Designing a nanobody against a MerR-type helix-turn-helix domain

The target is a HTH merR-type domain-containing protein, and the site considered here sets a mixed chemical problem. Its helices offer a greasy strip, with Leu24, Leu56, Ile57 and Ala60, and Ile12 adds to it from a loop. Charged residues crowd around that strip: Glu20 and Glu63 are acidic, while Lys61, Arg67, Lys68 and Arg72 are basic. A binder must cover the apolar part without burying unpaired charge or placing like charges together.

Target sequence: MAMNAVLAPEGIDSQITATEAATLCGVALCTITKWAREGKLSPSGADERGRKLYRLIDVAKAEYSTRKKARR

The binder is a nanobody, whose three variable loops, CDR1 to CDR3, do most of the touching. Its residues are numbered sequentially along the chain, not by an antibody scheme.

Starting nanobody sequence: QVQLQESGGGLVQAGGSLRLSCAASGRTDGIRLMGWFRKAPGKEREFVAAIMRSSGGTYYADSVKGRFAFSRDNAKNTVYLQMNSLKPEDTAVYYCVALVPVDDSGSSTDLTEYWGQGTQVTVSS

The two are predicted to dock like this:
């Protein structure tokens, strides 16, 4: 049960899979994995099948931090 | 800063349709993501849908997939949520939200959340 997905009183706290994050951000799945390896993104939980879940706001922050690096 | 104004709520019969609008004003160029949440009496706030500005990619809660769809009018900085096949359990106040960088200088990766005032959607059986 993904309790964290329904407990988001302050904001965008929904949990999504890496594949869903890739689709939302318009990037390859390996880019999401790279963000996790670099510490820009950490799992916030797992679904009933053990797939890692990421908070939507954390995915958006990671995408934004990549934009900052690209401007250098 | 960003101001968000929702509209389009109302009373509709089950099976009907509504289109919600969220117009953004202010410093809208920095918006990274826009989305919709809903709050029904006695329930916690629930995610409905989001769109990433940079990619146009979308994500929908399972409870609304296939019934709700984003669209946008880039010229007006407005996103829409088309809600079809409405059910009584869709009754809630719907809030628009935007994620915007804390600053544009690049010294922080944090995002600020801006929320609208909400618009009531009531689906009668």
């Amino acid at each position: 049960m993904a309790m964290n997905a329904v407990l988001a009183p302050e904001g965008i706290d929904s949990q999504i899979t890496a594949t869903e994050a890739a689709t939302l951000c318009g990037v390859a799945l390996c880019t999401i994995t790279k963000w996790a390896r670099e510490g820009k993104l950490s799992p916030s939980g797992a679904d009933e099948r053990g797939r890692k879940l990421y908070r939507l706001i954390d995915v958006a922050k990671a995408e934004y931090s990549t934009r900052k690096k690209a401007r250098r | 800063q960003v101001q968000l104004q929702e509209s389009g709520g109302g009373l509709v019969q089950a099976g009907g349709s509504l289109r919600l609008s969220c117009a953004a004003s202010g410093r809208t160029d920095g918006i990274r993501l826009m989305g919709w949440f809903r709050k029904a009496p006695g329930k916690e706030r629930e995610f409905v849908a989001a769109i990433m500005r940079s990619s146009g990619g979308t994500y929908y809660a399972d409870s609304v997939k296939g019934r709700f769809a984003f669209s946008r009018d880039n010229a007006k900085n407005t996103v829409y949520l088309q809600m079809n096949s409405l059910k009584p359990e869709d009754t809630a106040v719907y809030y628009c939200v935007a994620l915007v960088p804390v600053d544009d200088s690049g010294s922080s990766t944090d995002l600020t959340e801006y929320w609208g005032q909400g618009t009531q959607v009531t689906v009668s059986s």

In the starting model, the binder's Leu33, Met52, Leu99 and Leu111 cover the greasy strip, Arg32 pairs with the target's Glu63, and Asp110 pairs with Lys61. Each candidate below alters the parent sequence, meaning the best design so far. The structures and the outcomes alike are computed, and no experiment has tested any of them.

The first candidate carries four substitutions: M52I and Y59L in CDR2, V97Y and S108R in CDR3. It is predicted to bind about as well as the parent sequence, which is kept. Ile52 still covers Leu24 but leaves Ala60, Leu59 adds Leu24 to the old contacts with Ile16 and Glu20, and Tyr97 adds Leu56 to Ile12. Position 108 loses its backbone hydrogen bond to Lys68, and Arg108 makes only light contact there. Perhaps the added apolar contact offsets a positive charge placed near a lysine.

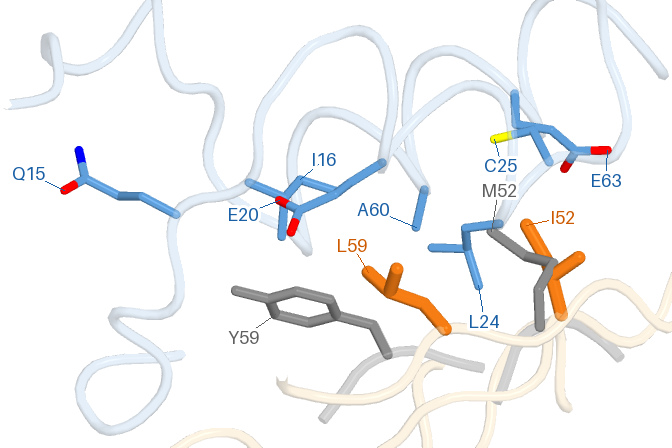
M52I and Y59L, with the old side chains in gray, the new ones in orange and target residues including Leu24, Glu20 and Glu63 in blue. Each close-up shows one of several predicted models, with close polar atoms joined by dashes; the description keeps to bonds found in a majority of the models.

The next candidate combines Y59D in CDR2 with D104P in CDR3. It is a better predicted binder, so Asp59 and Pro104 carry forward. Tyr59 lay against Ile16 and Glu20; Asp59 lies against Glu20 and Leu24, with its negative charge near that of Glu20. Asp104 only brushed Tyr64, and Pro104 has no lasting contact. Elsewhere Phe37 gains Ser14 and Trp115 gains Ile12, while the backbone hydrogen bond from Ser108 to Lys68 disappears. The contacts do not readily explain the gain, since an acid beside an acid looks unfavorable, and the pair cannot be separated.

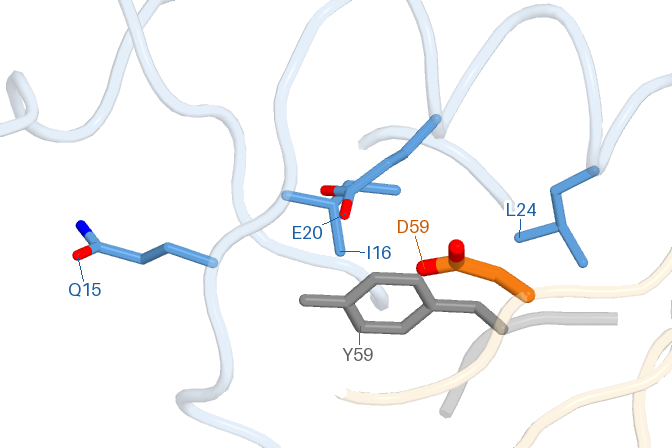
Y59D beside the target's Ile16, Glu20 and Leu24.

Now D59G is joined by L111N in CDR3. The pair is predicted to be strongly damaging, and the parent sequence stands. In the parent, Asp59 touches Glu20 and Leu24, and Leu111 sits against Ala60, Lys61 and Tyr64. The model cannot place the new complex with confidence, so there are no new contacts to interpret. A polar amide is probably a poor replacement for leucine in this setting, but glycine at 59 may share the blame.

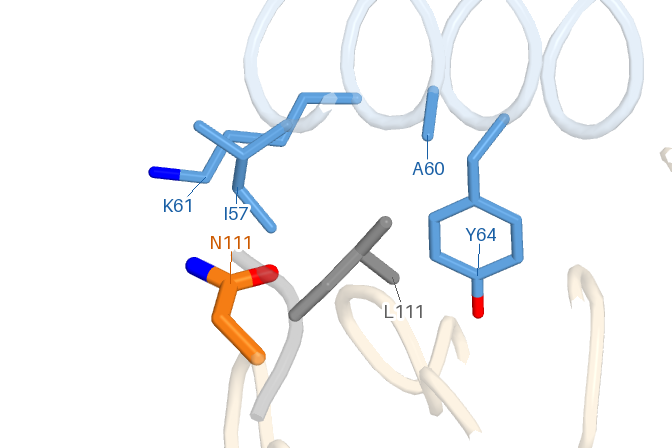
L111N laid onto the earlier design's pose, near the target's Ile57, Ala60, Lys61 and Tyr64.

The fourth candidate pairs D59E with L99V, a CDR3 change. It comes out behind in the prediction and is set aside. Glu59 keeps the negative charge and still lies against Glu20, now with Thr23 in place of Leu24. Val99 gives up Ile12 and Ile57 for Leu56. Around them, Phe37 and Val97 lose Ile12 and Phe47 loses Leu56, although Leu33 gains Leu24 and Arg45 gains Ile12. The shorter valine may cover the greasy strip less well; the two effects remain entangled.

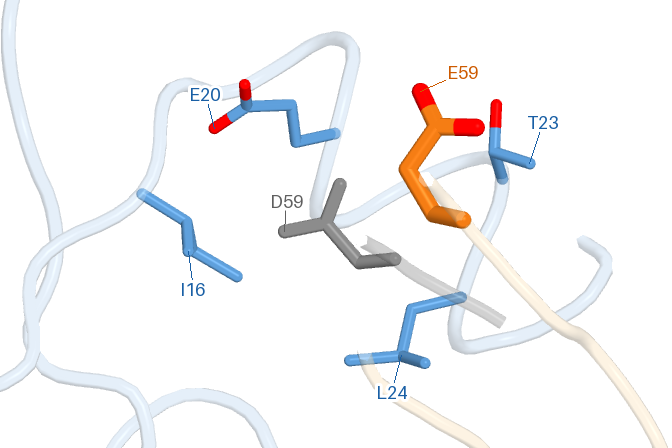
D59E with the target's Ile16, Glu20, Thr23 and Leu24.

A single substitution, D59N, follows. It is predicted to improve binding, and Asn59 joins the parent sequence. Asp59 held a negative charge close to Glu20. Asn59 is similar in size but neutral, and makes only light contact with Ile16, Glu20 and Leu24. Because nothing else changes, the predicted gain belongs to this substitution, and relief of the repulsion between like charges is a likely reason.

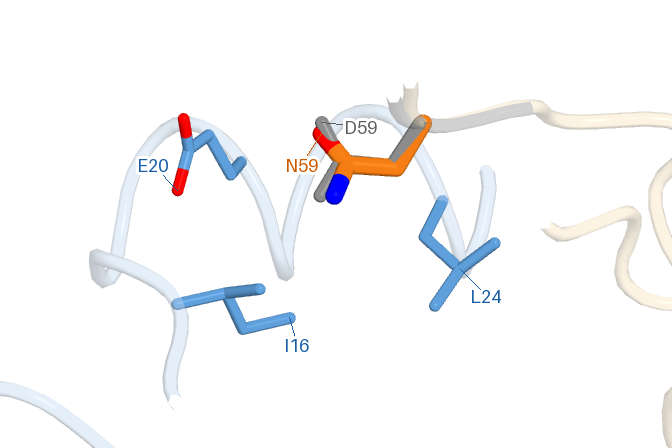
D59N with the target's Ile16, Glu20 and Leu24.

One position earlier in CDR2, T58A is also tried alone. It is a poorer predicted binder, and Thr58 stays. Threonine and alanine both just graze Thr23 and Leu24, so the listed contacts do not account for the loss. Alanine is smaller and lacks the hydroxyl group, but which of these matters is not clear.

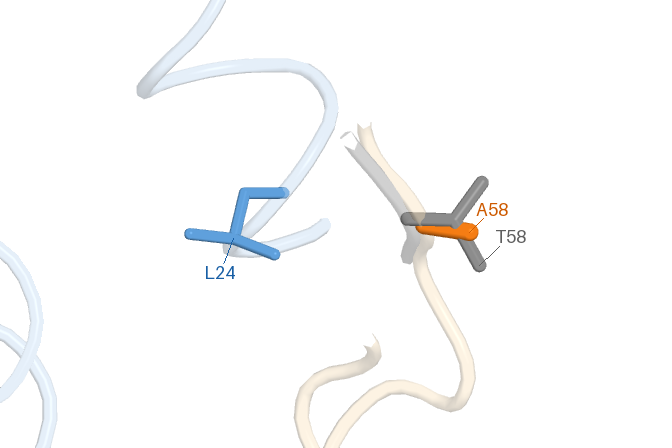
T58A near the target's Leu24.

The seventh candidate has N59Y and, in CDR3, T109G. Together they are predicted to impair binding badly, and neither is kept. Tyr59 recovers the fuller contact with Ile16 and Glu20 that the starting design had. Thr109 rested on Ser65, whereas Gly109 only brushes Lys61 and Tyr64, and Glu113 loses Ile57. Glycine has no side chain with which to cover Ser65, which may contribute. More contact at 59, at any rate, does not rescue the pair.

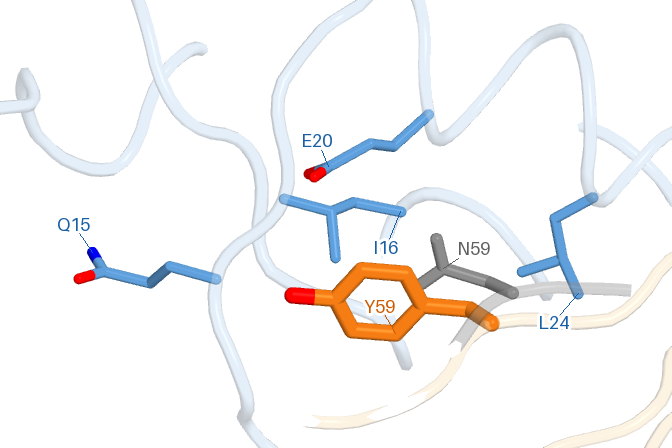
N59Y with the target's Gln15, Ile16, Glu20 and Leu24.

Four substitutions come next: L33Q in CDR1, S55M in CDR2, and P101Y and Y114F in CDR3. The set is predicted to be strongly damaging, so the parent sequence continues unchanged. The whole binder shifts in the model. Gln33 loses Leu56, and Met55 loses both Cys25 and the hydrogen bond that Ser55 made to the backbone of Leu24. Tyr101 still meets Tyr64, as Pro101 did, and position 114 has no lasting contact either way. Methionine lacks the hydroxyl that serine uses here, a plausible part of the loss, though not one isolated from the rest.

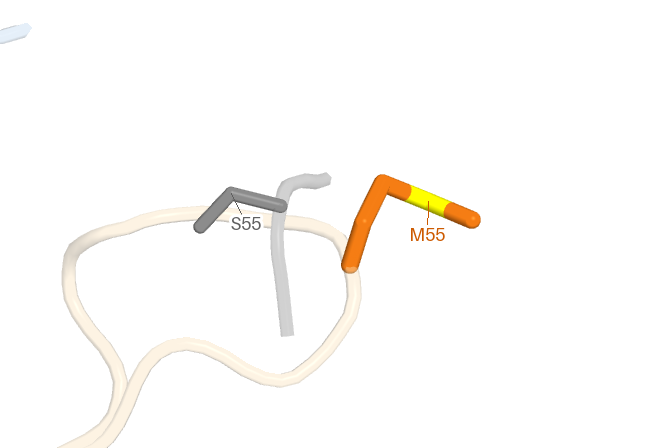
S55M, with the old binder laid onto the new pose and no target residue close enough to be drawn.

Another set of four contains S54I and N59G in CDR2, with V97A and Y114R in CDR3. It falls far behind in the prediction and is not adopted. Ser54 made a hydrogen bond to Glu63; Ile54 rests on Arg67 instead. Gly59 keeps only a light touch on Leu24, Ala97 still meets Ile12, and position 114 remains out of contact. Isoleucine's side chain cannot hydrogen-bond, so Glu63 loses a polar partner, which may matter. New contacts from Phe37 to Leu56 and from Met52 to Cys25 do not make up the difference.

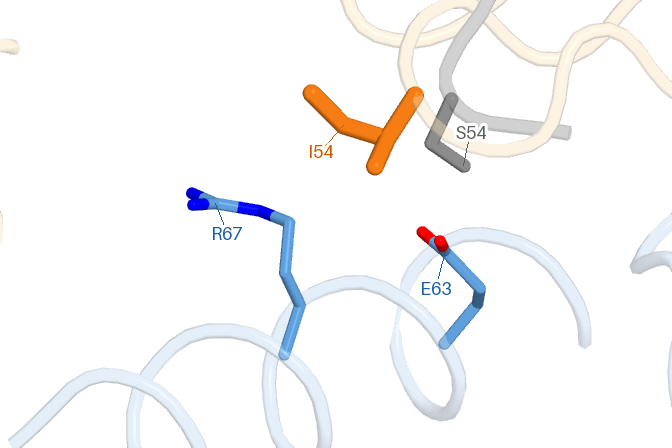
S54I with the target's Glu63 and Arg67.

R32N tests CDR1 by itself. It is predicted to be tolerated, with no clear change, and Arg32 remains in the parent sequence. Arg32 forms a salt bridge with Glu63 and lies against Tyr64, but its positive charge is also close to that of Arg67. Asn32 touches all three lightly, along with Ala60. Losing the salt bridge and losing the repulsion may roughly cancel. Met52 also gains Cys25, and the backbone of Ser108 regains its hydrogen bond to Lys68.

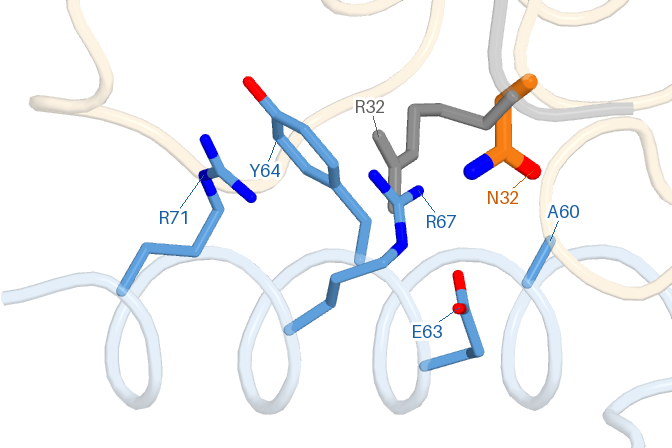
R32N with the target's Ala60, Glu63, Tyr64 and Arg67.

The eleventh candidate joins G57R in CDR2 to L111S in CDR3. It is a far poorer predicted binder, and the parent sequence holds. The binder moves in the model, and neither new side chain keeps a contact. Gly57 had only grazed Thr23 and Leu24, but Leu111 had covered Ala60, Lys61 and Tyr64. Ser55 also loses its hydrogen bond to the backbone of Leu24, while Arg45 gains one to the backbone of Gln15. Small, polar serine cannot replace leucine's apolar surface, a likely contributor, yet the bulky arginine could matter as much.

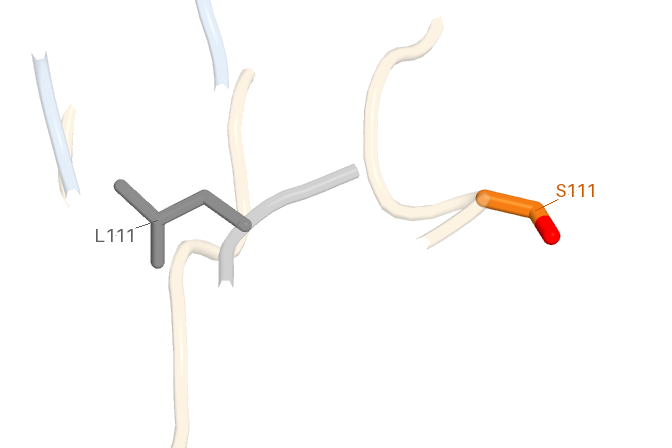
L111S, with the old binder laid onto the new pose and no target residue close enough to be drawn.

The same two positions change again, this time as G57H and L111I. Binding is predicted to be much impaired, and both substitutions are dropped. The model offers no trustworthy placement, so the fate of the old contacts is unknown. Isoleucine is as greasy as leucine, so polarity cannot be the objection to it. Its different shape may be, or the larger histidine at 57 may be responsible.

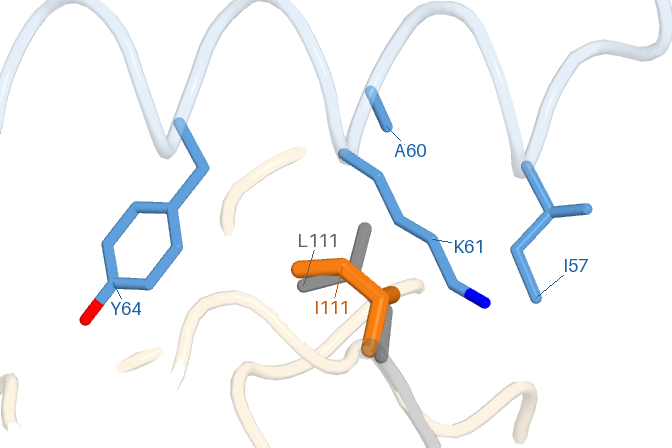
L111I with the target's Ile57, Ala60, Lys61 and Tyr64.

R32K in CDR1 is then combined with T58F in CDR2. The result is far behind in the prediction, and the parent sequence is retained. Lys32 still lies against Tyr64 but no longer pairs with Glu63, while Phe58 finds no lasting contact. The binder shifts, and Phe37 trades Ile12 and Ser14 for Ile16. Phenylalanine is much larger than threonine and may not fit at 58, though the pair leaves this unproven.

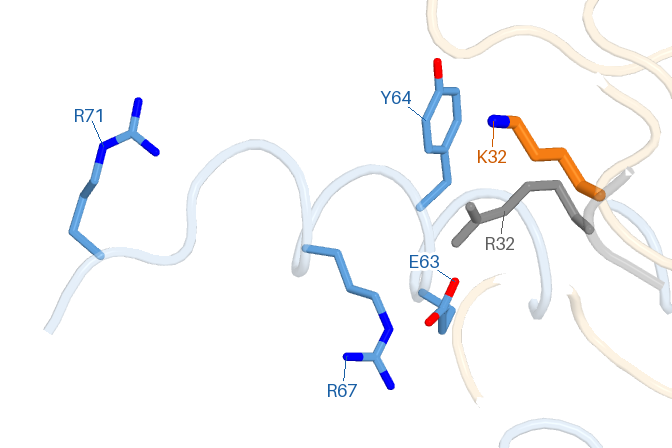
R32K with the target's Glu63, Tyr64 and Arg67.

R32N returns in the company of R53M from CDR2 and V97F and S107D from CDR3. The combination is predicted to be advantageous, and all four substitutions enter the parent sequence. Asn32 now makes a hydrogen bond to Glu63, and Phe97 keeps the contact with Ile12. Ser107 only brushed Lys68, whereas Asp107 forms a salt bridge with Arg72. Position 53 touches nothing before or after. Leu33 also gains Leu24, and the backbone of Asp103 gains a hydrogen bond to Lys68. Placing an acid near a basic residue is a sensible candidate for the cause. R32N alone made no clear difference, but the other three are not separated.

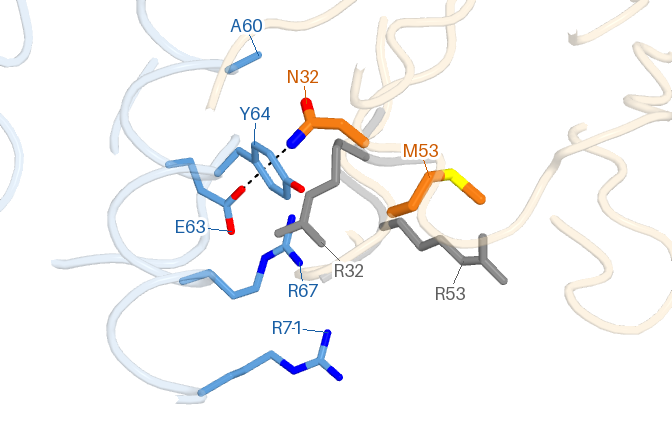
R32N and R53M with the target's Ala60, Glu63, Tyr64 and Arg67.

The next four are S55I, G57Q and N59Y in CDR2, and L99W in CDR3. This set is predicted to be strongly damaging and goes no further. Ile55 keeps Cys25 but loses the hydrogen bond to the backbone of Leu24. Gln57 gains Leu24, Tyr59 again covers Ile16 and Glu20, and Trp99 swaps Ile12 for Leu56 and Ala60 while holding Ile57. Asn32 loses its hydrogen bond to Glu63. Extra bulk thus brings extra contacts without a predicted benefit; the lost polar contacts may be part of the reason.

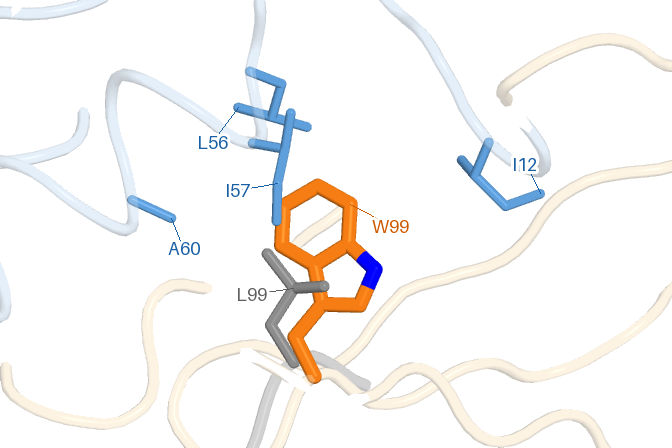
L99W with the target's Ile12, Leu56, Ile57 and Ala60.

Last comes T112N, a single CDR3 substitution. It leaves predicted binding essentially unchanged, and Thr112 stays. Neither side chain has a lasting contact with the target, which fits the small effect.

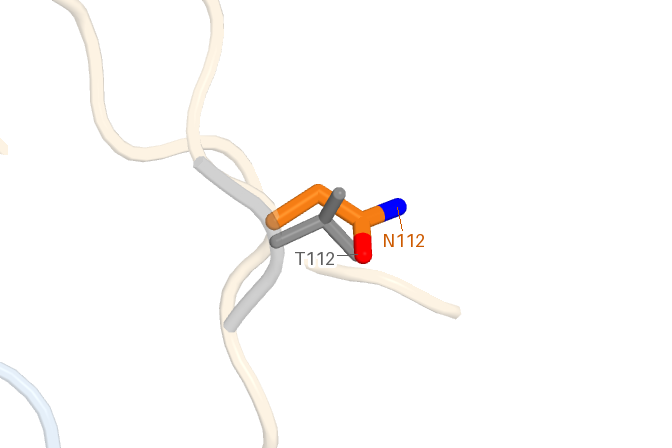
T112N, with no target residue close enough to be drawn.

The overall best is therefore the parent sequence formed by the R32N, R53M, V97F and S107D candidate, which also holds Y59N and D104P. It is predicted to bind far better than the starting design, and the model places it with confidence.

Final nanobody sequence: QVQLQESGGGLVQAGGSLRLSCAASGRTDGINLMGWFRKAPGKEREFVAAIMMSSGGTNYADSVKGRFAFSRDNAKNTVYLQMNSLKPEDTAVYYCFALVPVDPSGDSTDLTEYWGQGTQVTVSS

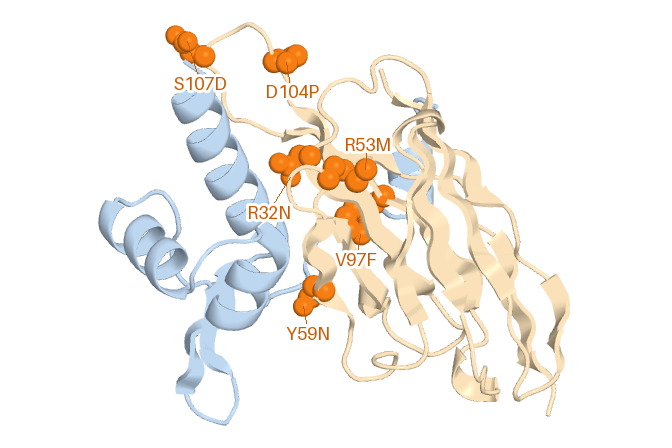
The whole final complex, with the target in pale blue, the binder in pale orange and the side chains that differ from the start as orange spheres.

What does this target want from a binder? The predictions favor apolar side chains over the greasy strip: Leu33, Met52, Leu99 and Leu111, with Phe97 against Ile12. Leu111 looks the least replaceable, since asparagine, serine and isoleucine each accompany a large predicted loss, though always beside a second substitution.

Around the strip, they favor small polar groups and matched charge. Ser54 serves Glu63, and Ser55 serves the backbone of Leu24; the candidates replacing either fare much worse, again in mixed sets. Asp110 and Asp107 face Lys61 and Arg72, while the backbone at 103, 106 and 108 hydrogen-bonds to Lys68. At 32, asparagine is tolerated in place of arginine.

Position 59, near Glu20, gives the clearest lesson: neutral asparagine is predicted to beat aspartate in a direct comparison. Tyrosine and glycine there appear only in losing sets once asparagine is in place. Thr58 is best left alone, as even alanine costs something, and Gly57 is safest kept, since arginine, histidine and glutamine all arrive with large predicted losses. The advice, then, is to avoid like charges, to avoid bulk in this stretch of CDR2, and not to count added contacts as added affinity, which here remains only a prediction.